Side-chain replacements in a minibinder against a CheX-like domain

A phenylalanine on an exposed strand marked the binding site, offering its ring for packing and its backbone for strand pairing. It belonged to the target, a chemotaxis phosphatase CheX-like domain-containing protein from Acidobacteriota, and lay near a hydrophobic sheet face and an acidic helix.

Target sequence, possibly a single domain of the protein: MTHEQLTQMIGTATHDVFSTMLGIELEDGESYVDDAPPAPAEGVLALVGLAGTWAGSGTVACSATLARHISGQLLMQEFQHVDEEVLDAMGEVCNMILGNVKTLLEEHLGPMGLSIPTVIFGRNFTTRSVAKSQWSVVKFNCAGEVLEVHLCLVPSRETSVTHRHPAVLSLNNS

Starting 75-residue minibinder: EPGKLTLRIAYENNEEFAQEVTIDADDEDSELRAKLVPSADADPEAGGPYVEVEGDEEKARELVKDFPGKVRIIR

Backbone model:
């Protein structure tokens, strides 16, 4: 898969979700490849894992202001703060976007699955990718703010975890 | 480094795509919340997310208290 193909799939998926589910017409912005996804100093970051014939991660990132706007359109209400409902909405938006990307990818790369989203909200934080990987970064303009969608994919091999987590089960709240 | 919390978000069998988020919990202008958002469409074979938190144990537990997935706290 080339970056140009991924950019087109991300563009198609993101425009479709925003138009059909949110009633928002996005404006296309810059796209590029980077060794790590951009790290906002504040805002909302939603992450999913992809697994199957190919493995990777996808993210959706935006400011707190845009997250409240997106959530407001999805839930048809106004949000004054980034509360639990905003985090839930952004996770669902991430799931819809990356789920659509996954469906497009499956036509070329074989069966894939999508993990449960993890959503982060914060101020004055930094982010870092653990491994150096090539990320497709696609930006959109929405209501004077920037929405970013990031994707990193590699063919599945023995993608063994380099760190095991035997103690995690004691804290798992399924 | 006192006050620093590092949240490492990873997926089982996909550790190389882990992302770390770091804040200074002693900085009153800093804030971090993390949540796992359930999805009926999630593929069990994709592996579950898990979270490791490095830093002060008490602050780490507060950060992830409502996280329903797998959590490990590292000192």
């Amino acid at each position: 898969m080339t970056h140009e193909q991924l950019t087109q799939m991300i563009g198609t998926a993101t425009h479709d979700v925003f138009s059909t589910m949110l009633g928002i017409e996005l404006e296309d912005g810059e796209s590029y490849v980077d060794d790590a996804p951009p790290a906002p100093a504040e805002g909302v970051l939603a992450l999913v894992g992809l697994a199957g014939t190919w493995a990777g991660s996808g993210t959706v990132a935006c400011s707190a202001t845009l997250a409240r706007h997106i959530s407001g359109q999805l839930l048809m209400q106004e949000f004054q703060h980034v509360d639990e409902e905003v985090l839930d909405a952004m996770g669902e938006v991430c799931n819809m976007i990356l789920g659509n990307v996954k469906t497009l990818l499956e036509e070329h790369l074989g069966p894939m699955g999508l993990s449960i989203p993890t959503v982060i909200f914060g101020r004055n934080f930094t982010t870092r990718s653990v491994a150096k990987s090539q990320w497709s970064v696609v930006k959109f303009n929405c209501a004077g703010e920037v929405l970013e969608v990031h994707l990193c994919l590699v063919p599945s091999r023995e993608t063994s975890v380099t760190h095991r987590h035997p103690a995690v089960l004691s804290l798992n709240n399924s | 480094e006192p006050g620093k919390l590092t949240l490492r978000i990873a997926y089982e069998n996909n550790e190389e795509f882990a992302q770390e988020v770091t804040i200074d919990a002693d900085d009153e202008d800093s804030e971090l919340r993390a949540k796992l958002v359930p999805s009926a469409d999630a593929d069990p074979e994709a592996g579950g997310p898990y979270v490791e938190v490095e830093g002060d144990e008490e602050k780490a537990r507060e950060l992830v208290k409502d996280f329903p997935g797998k959590v490990r706290i590292i000192r």

All structures and all changes in binding were computed, and none was checked by experiment. Each mutant was made from, and compared with, the best design so far, called the incumbent. Replacements always refer to the binder.

(1) D43T was predicted to be tolerated, and the starting design remained the incumbent. Like aspartate, threonine at this loop position lay against target G113 and shared a backbone hydrogen bond with target L114. It added a hydrogen bond to the L114 backbone, and binder D41 gained one to target N95, but these brought no clear modelled benefit.

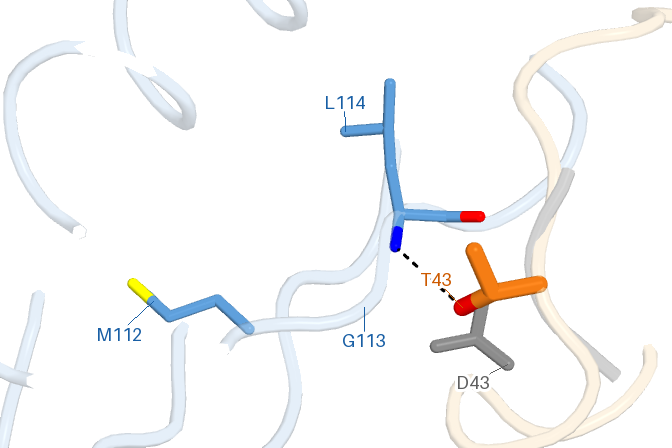
D43T beside target M112, G113 and L114, with the old side chain in gray, the new one in orange and target residues in blue. Each close-up shows one of several predicted models, with close polar atoms joined by dashes; the text follows the consensus of the predictions, so the two can differ.

(2) E52I+R72E was level with the incumbent by the score and was not kept. These positions, on binder strands 4 and 5, made no lasting contact with the target before or after, which probably explained why removing one charge and reversing another mattered little.

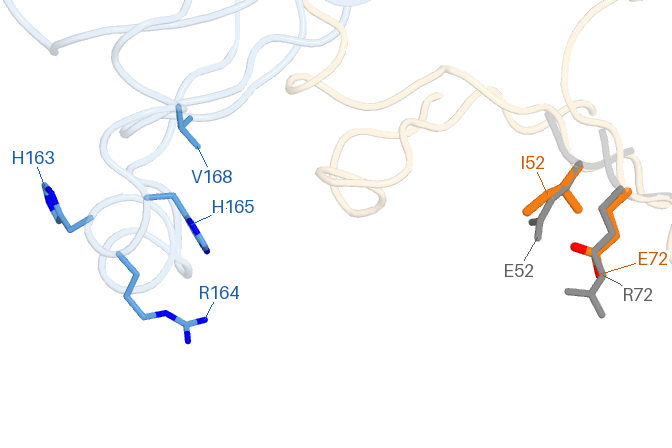
E52I+R72E, shown with target H163, R164, H165 and V168.

(3) E15T+D43L underperformed in silico and was discarded. Binder loop position 15 had no stable target contact in either form, and leucine at 43 preserved the contacts with target G113 and L114. Neighboring binder A42, however, lost its packing against target I116. A disturbance of that loop was a possible cause, although the replacements were not separated.

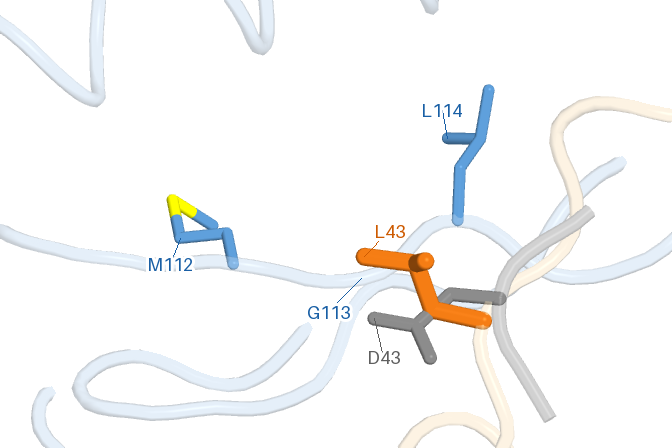
D43L with target M112, G113 and L114.

(4) V71I was predicted neither to stabilize nor to destabilize the complex, and was not retained. Neither side chain engaged the target persistently from strand 5. Contacts appeared elsewhere, including binder L32 against target I120, without shifting the outcome.

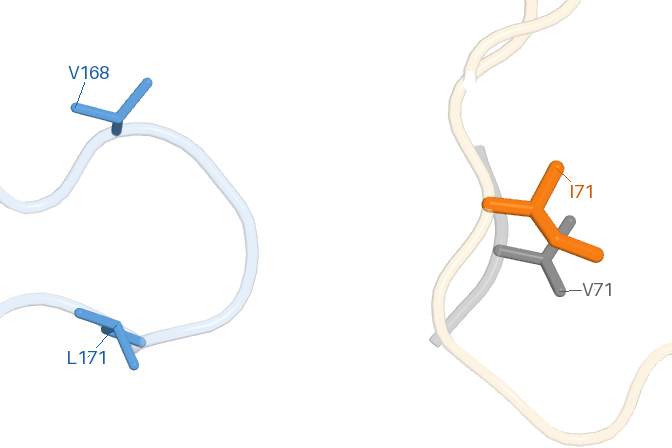
V71I, shown with target V168 and L171.

(5) R72Q performed about as well as the incumbent in silico and was set aside. Glutamine, like arginine and glutamate before it, found no regular partner on the target, suggesting that the interface was indifferent to charge at this strand 5 position.

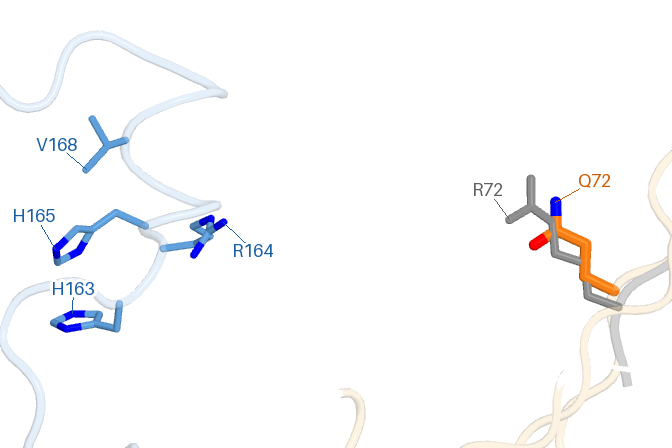
R72Q with target H163, R164, H165 and V168.

(6) Y11S+Q19Y was predicted to be tolerated but did not displace the incumbent. On binder strand 1, Y11 had hydrogen-bonded to the backbone of target L47 and packed against V48, G49 and S115, whereas serine only grazed the last two. On strand 2, tyrosine at 19 extended the packing from target L47 alone to L45, T127 and S129 as well. The new ring may have compensated for the lost one, so the result did not show that Y11 was dispensable.

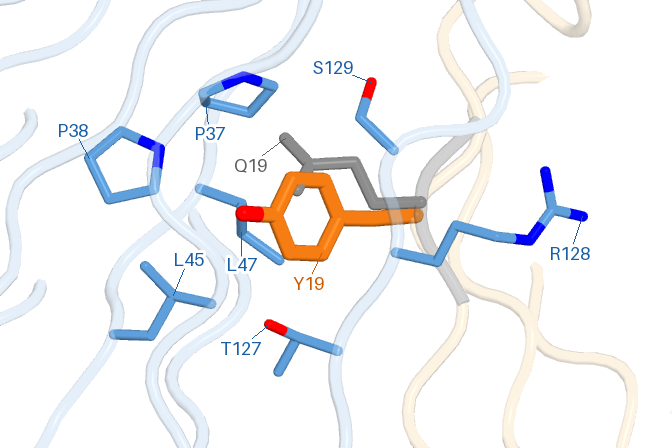
Q19Y among target residues including L45, L47, T127 and S129.

(7) S30Y+E52H was inferior by the score and was dropped. Despite its size, tyrosine at loop position 30 merely brushed target R123 and N124, as serine had, and histidine on strand 4 formed no lasting contact. Binder L36 lost its packing against target I116, while binder Y11 gained packing against target L47. These contacts did not clearly explain the decline.

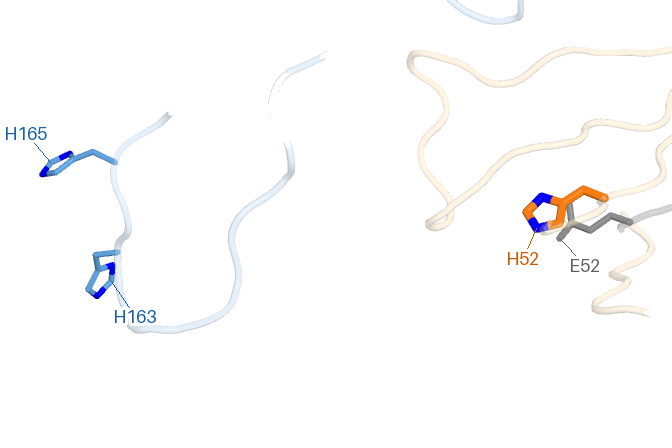
E52H, shown with target H163 and H165.

(8) E31D+E52V+V71I was neutral in silico, leaving the incumbent in place. On strand 3, the shorter aspartate gave up packing against target F121 and R123, but kept the salt bridge and backbone pairing with R123 and added a hydrogen bond to its backbone. Binder positions 52 and 71 stayed out of the interface. Charge may therefore have mattered more than side-chain length at position 31.

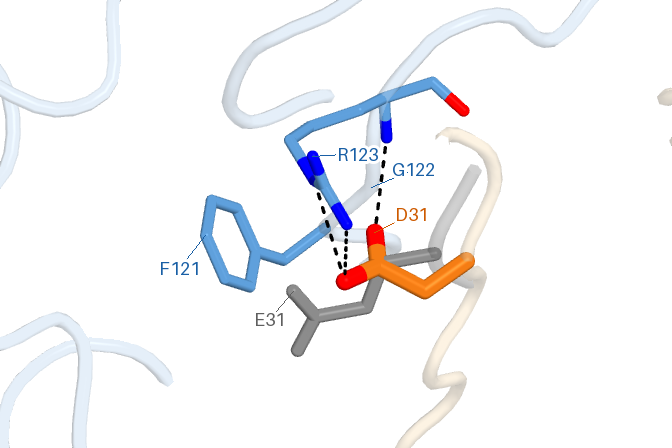
E31D beside target F121, G122 and R123.

(9) K4I was predicted to be advantageous, and this mutant became the incumbent. Neither lysine nor isoleucine at this strand 1 position had a stable target contact, so the interface offered no explanation. Isoleucine is β-branched and generally suits strands, and it may have supported the binder's own fold.

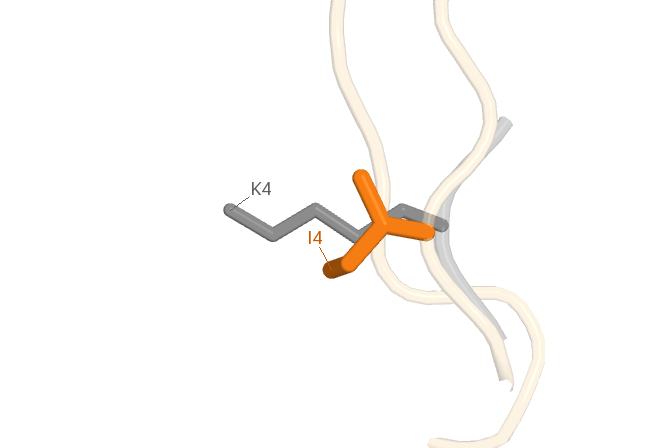
K4I, with no target residue near enough to be drawn.

(10) D43T, now on the K4I background, was again predicted to be tolerated and was not kept. Threonine retained the contacts with target G113 and L114 and reproduced the added hydrogen bond to the L114 backbone. Binder D41 again reached target N95, while binder V37 lost its packing against target V119. The extra hydrogen bonds thus recurred without a computed advantage.

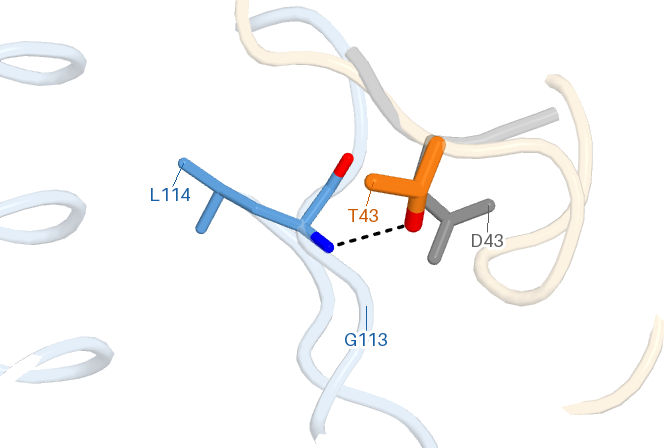
D43T beside target G113 and L114.

(11) I9A+L32P+V37L was predicted to be severely damaging and was rejected. Alanine on strand 1 lost the packing of binder I9 against target T118 and I120. Proline at 32 lost light contacts with target I120 and F125. It also restricts backbone shape and lacks an amide hydrogen, so it may have strained strand 3, which paired with the target. Leucine at loop position 37 kept the backbone bond to target P117 and the packing against D88 and G91, and also reached E92. Lost hydrophobic packing, strand distortion and crowding at the helix were all plausible causes, but none was isolated.

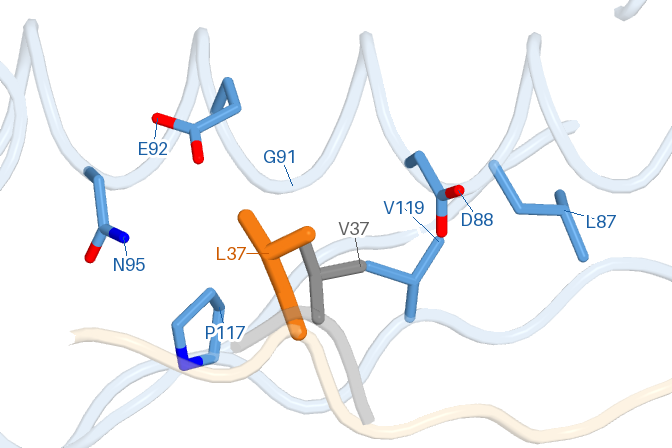
V37L among target residues including D88, G91, E92 and P117.

(12) P2E+L36A outperformed the incumbent in silico, and both replacements were carried forward with K4I. Loop position 2 had no persistent target contact in either form. At the end of strand 3, leucine had packed against target I116, whereas alanine only skimmed I116, P117 and T118. Elsewhere, binder Y11 and Q19 gained packing against target L47 and L45, respectively, but binder I9 lost target T118 and binder R8 approached the like-charged target R128. The smaller side chain may have let the binder settle differently, although these mixed changes gave no clear explanation and neither replacement could be credited alone.

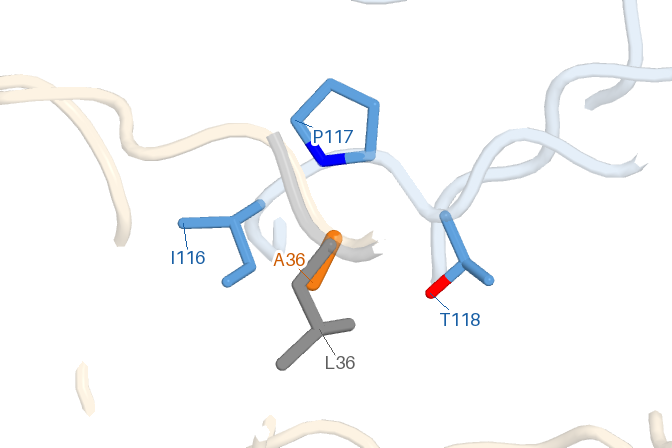
L36A beside target I116, P117 and T118.

(13) V21I+V37S+S39A was predicted to destabilize the complex greatly and was not adopted. Serine at loop position 37 preserved the backbone bond to target P117 but lost valine's packing against D88, G91 and P117. Isoleucine at 21, on strand 2, stayed against target F125 and exchanged T127 for I120, while alanine at loop position 39 packed against target N95. Binder E16 and F17 also lost their contacts with target A131. Removing a nonpolar side chain from the helix surface was a likely contributor, though the other replacements could have shared responsibility.

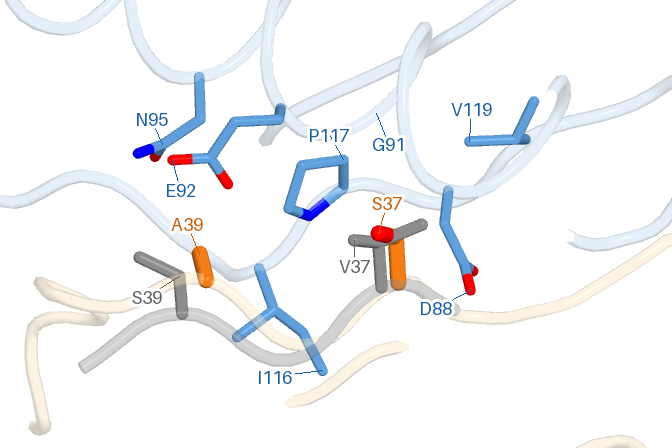
V37S+S39A with target residues including D88, G91, N95 and P117.

(14) N14H+V21L+E31G was far inferior by the score, and the incumbent stood. Histidine at loop position 14 traded a hydrogen bond to the backbone of target G56 for one to S57 and for packing against G56 and C152. Leucine at 21 kept valine's partners, target F125 and T127. Glycine at 31 maintained backbone pairing with target R123 but lost the salt bridge. Because aspartate had kept that bridge and been tolerated, the missing charge was a reasonable suspect, as was the flexibility of glycine within a strand. Effects of the other two replacements could not be excluded.

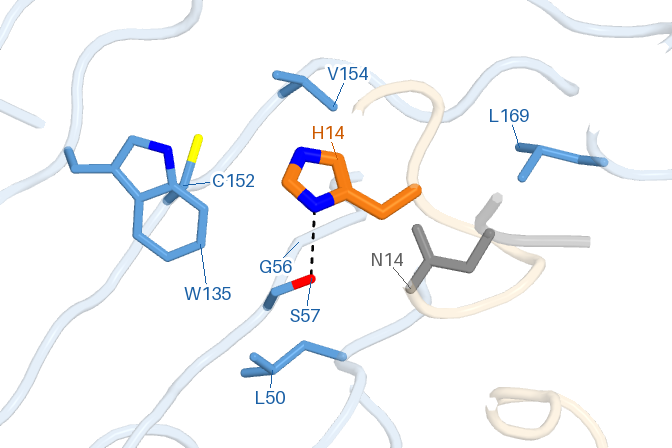
N14H among target residues including G56, S57 and C152.

(15) E16K+A34L+D43T was predicted to stabilize the complex, and all three replacements were kept. Lysine at loop position 16 preserved the backbone bond to target A131 and added packing against T159. Leucine at 34, on strand 3, touched target V119 and I120 only lightly, as alanine had, while binder I9 gained packing against target L47 and T118. Threonine at 43 once more added its hydrogen bond to the backbone of target L114. Since D43T alone had twice been neutral, the gain probably involved E16K, A34L or an effect of the combination.

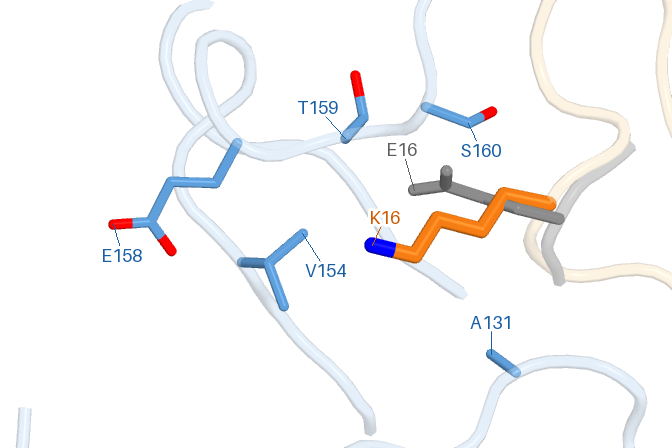
E16K with target residues including A131, E158 and T159.

The best design overall carried P2E+K4I+E16K+A34L+L36A+D43T. It was far superior to the starting design by the score, and its interface was predicted with confidence.

Final sequence: EEGILTLRIAYENNEKFAQEVTIDADDEDSELRLKAVPSADATPEAGGPYVEVEGDEEKARELVKDFPGKVRIIR

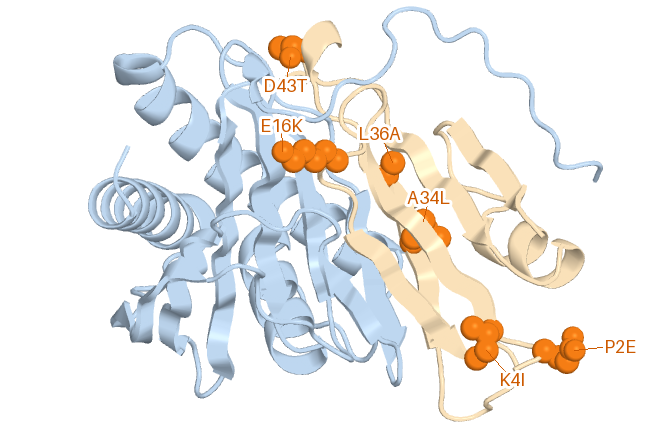
The whole final complex, with the target in pale blue, the binder in pale orange and side chains that differ from the start as orange spheres.

Taken together, the predictions favored a binder that paired its backbone with two stretches of the target. Binder positions 31, 33, 35 and 37 bonded to target R123, F121, V119 and P117, and binder positions 16, 18, 20 and 22 to target A131, V130, R128 and T126. Complementary charges accompanied this pairing: acidic side chains at binder 20 and 31 met target R128 and R123, and basic ones at binder 33 and 35 met the helix bearing target E84 and D88. Of these four, only position 31 was varied, and it accepted either acid.

The favored design also covered the target sheet with aliphatic side chains at binder 9, 21 and 32 and aromatic ones at 11 and 17, and set a compact valine at 37 against the helix at target G91. Predicted gains came with isoleucine at binder 4, outside the interface, and with combinations that included alanine at 36, or lysine at 16 and leucine at 34. Added hydrogen bonds alone, or changes at binder 71 and 72, offered little. On the evidence of combined replacements only, the predictions argued most strongly against truncating binder I9, removing the acid at 31, placing proline or glycine in strand 3, and exchanging the valines at 21 and 37.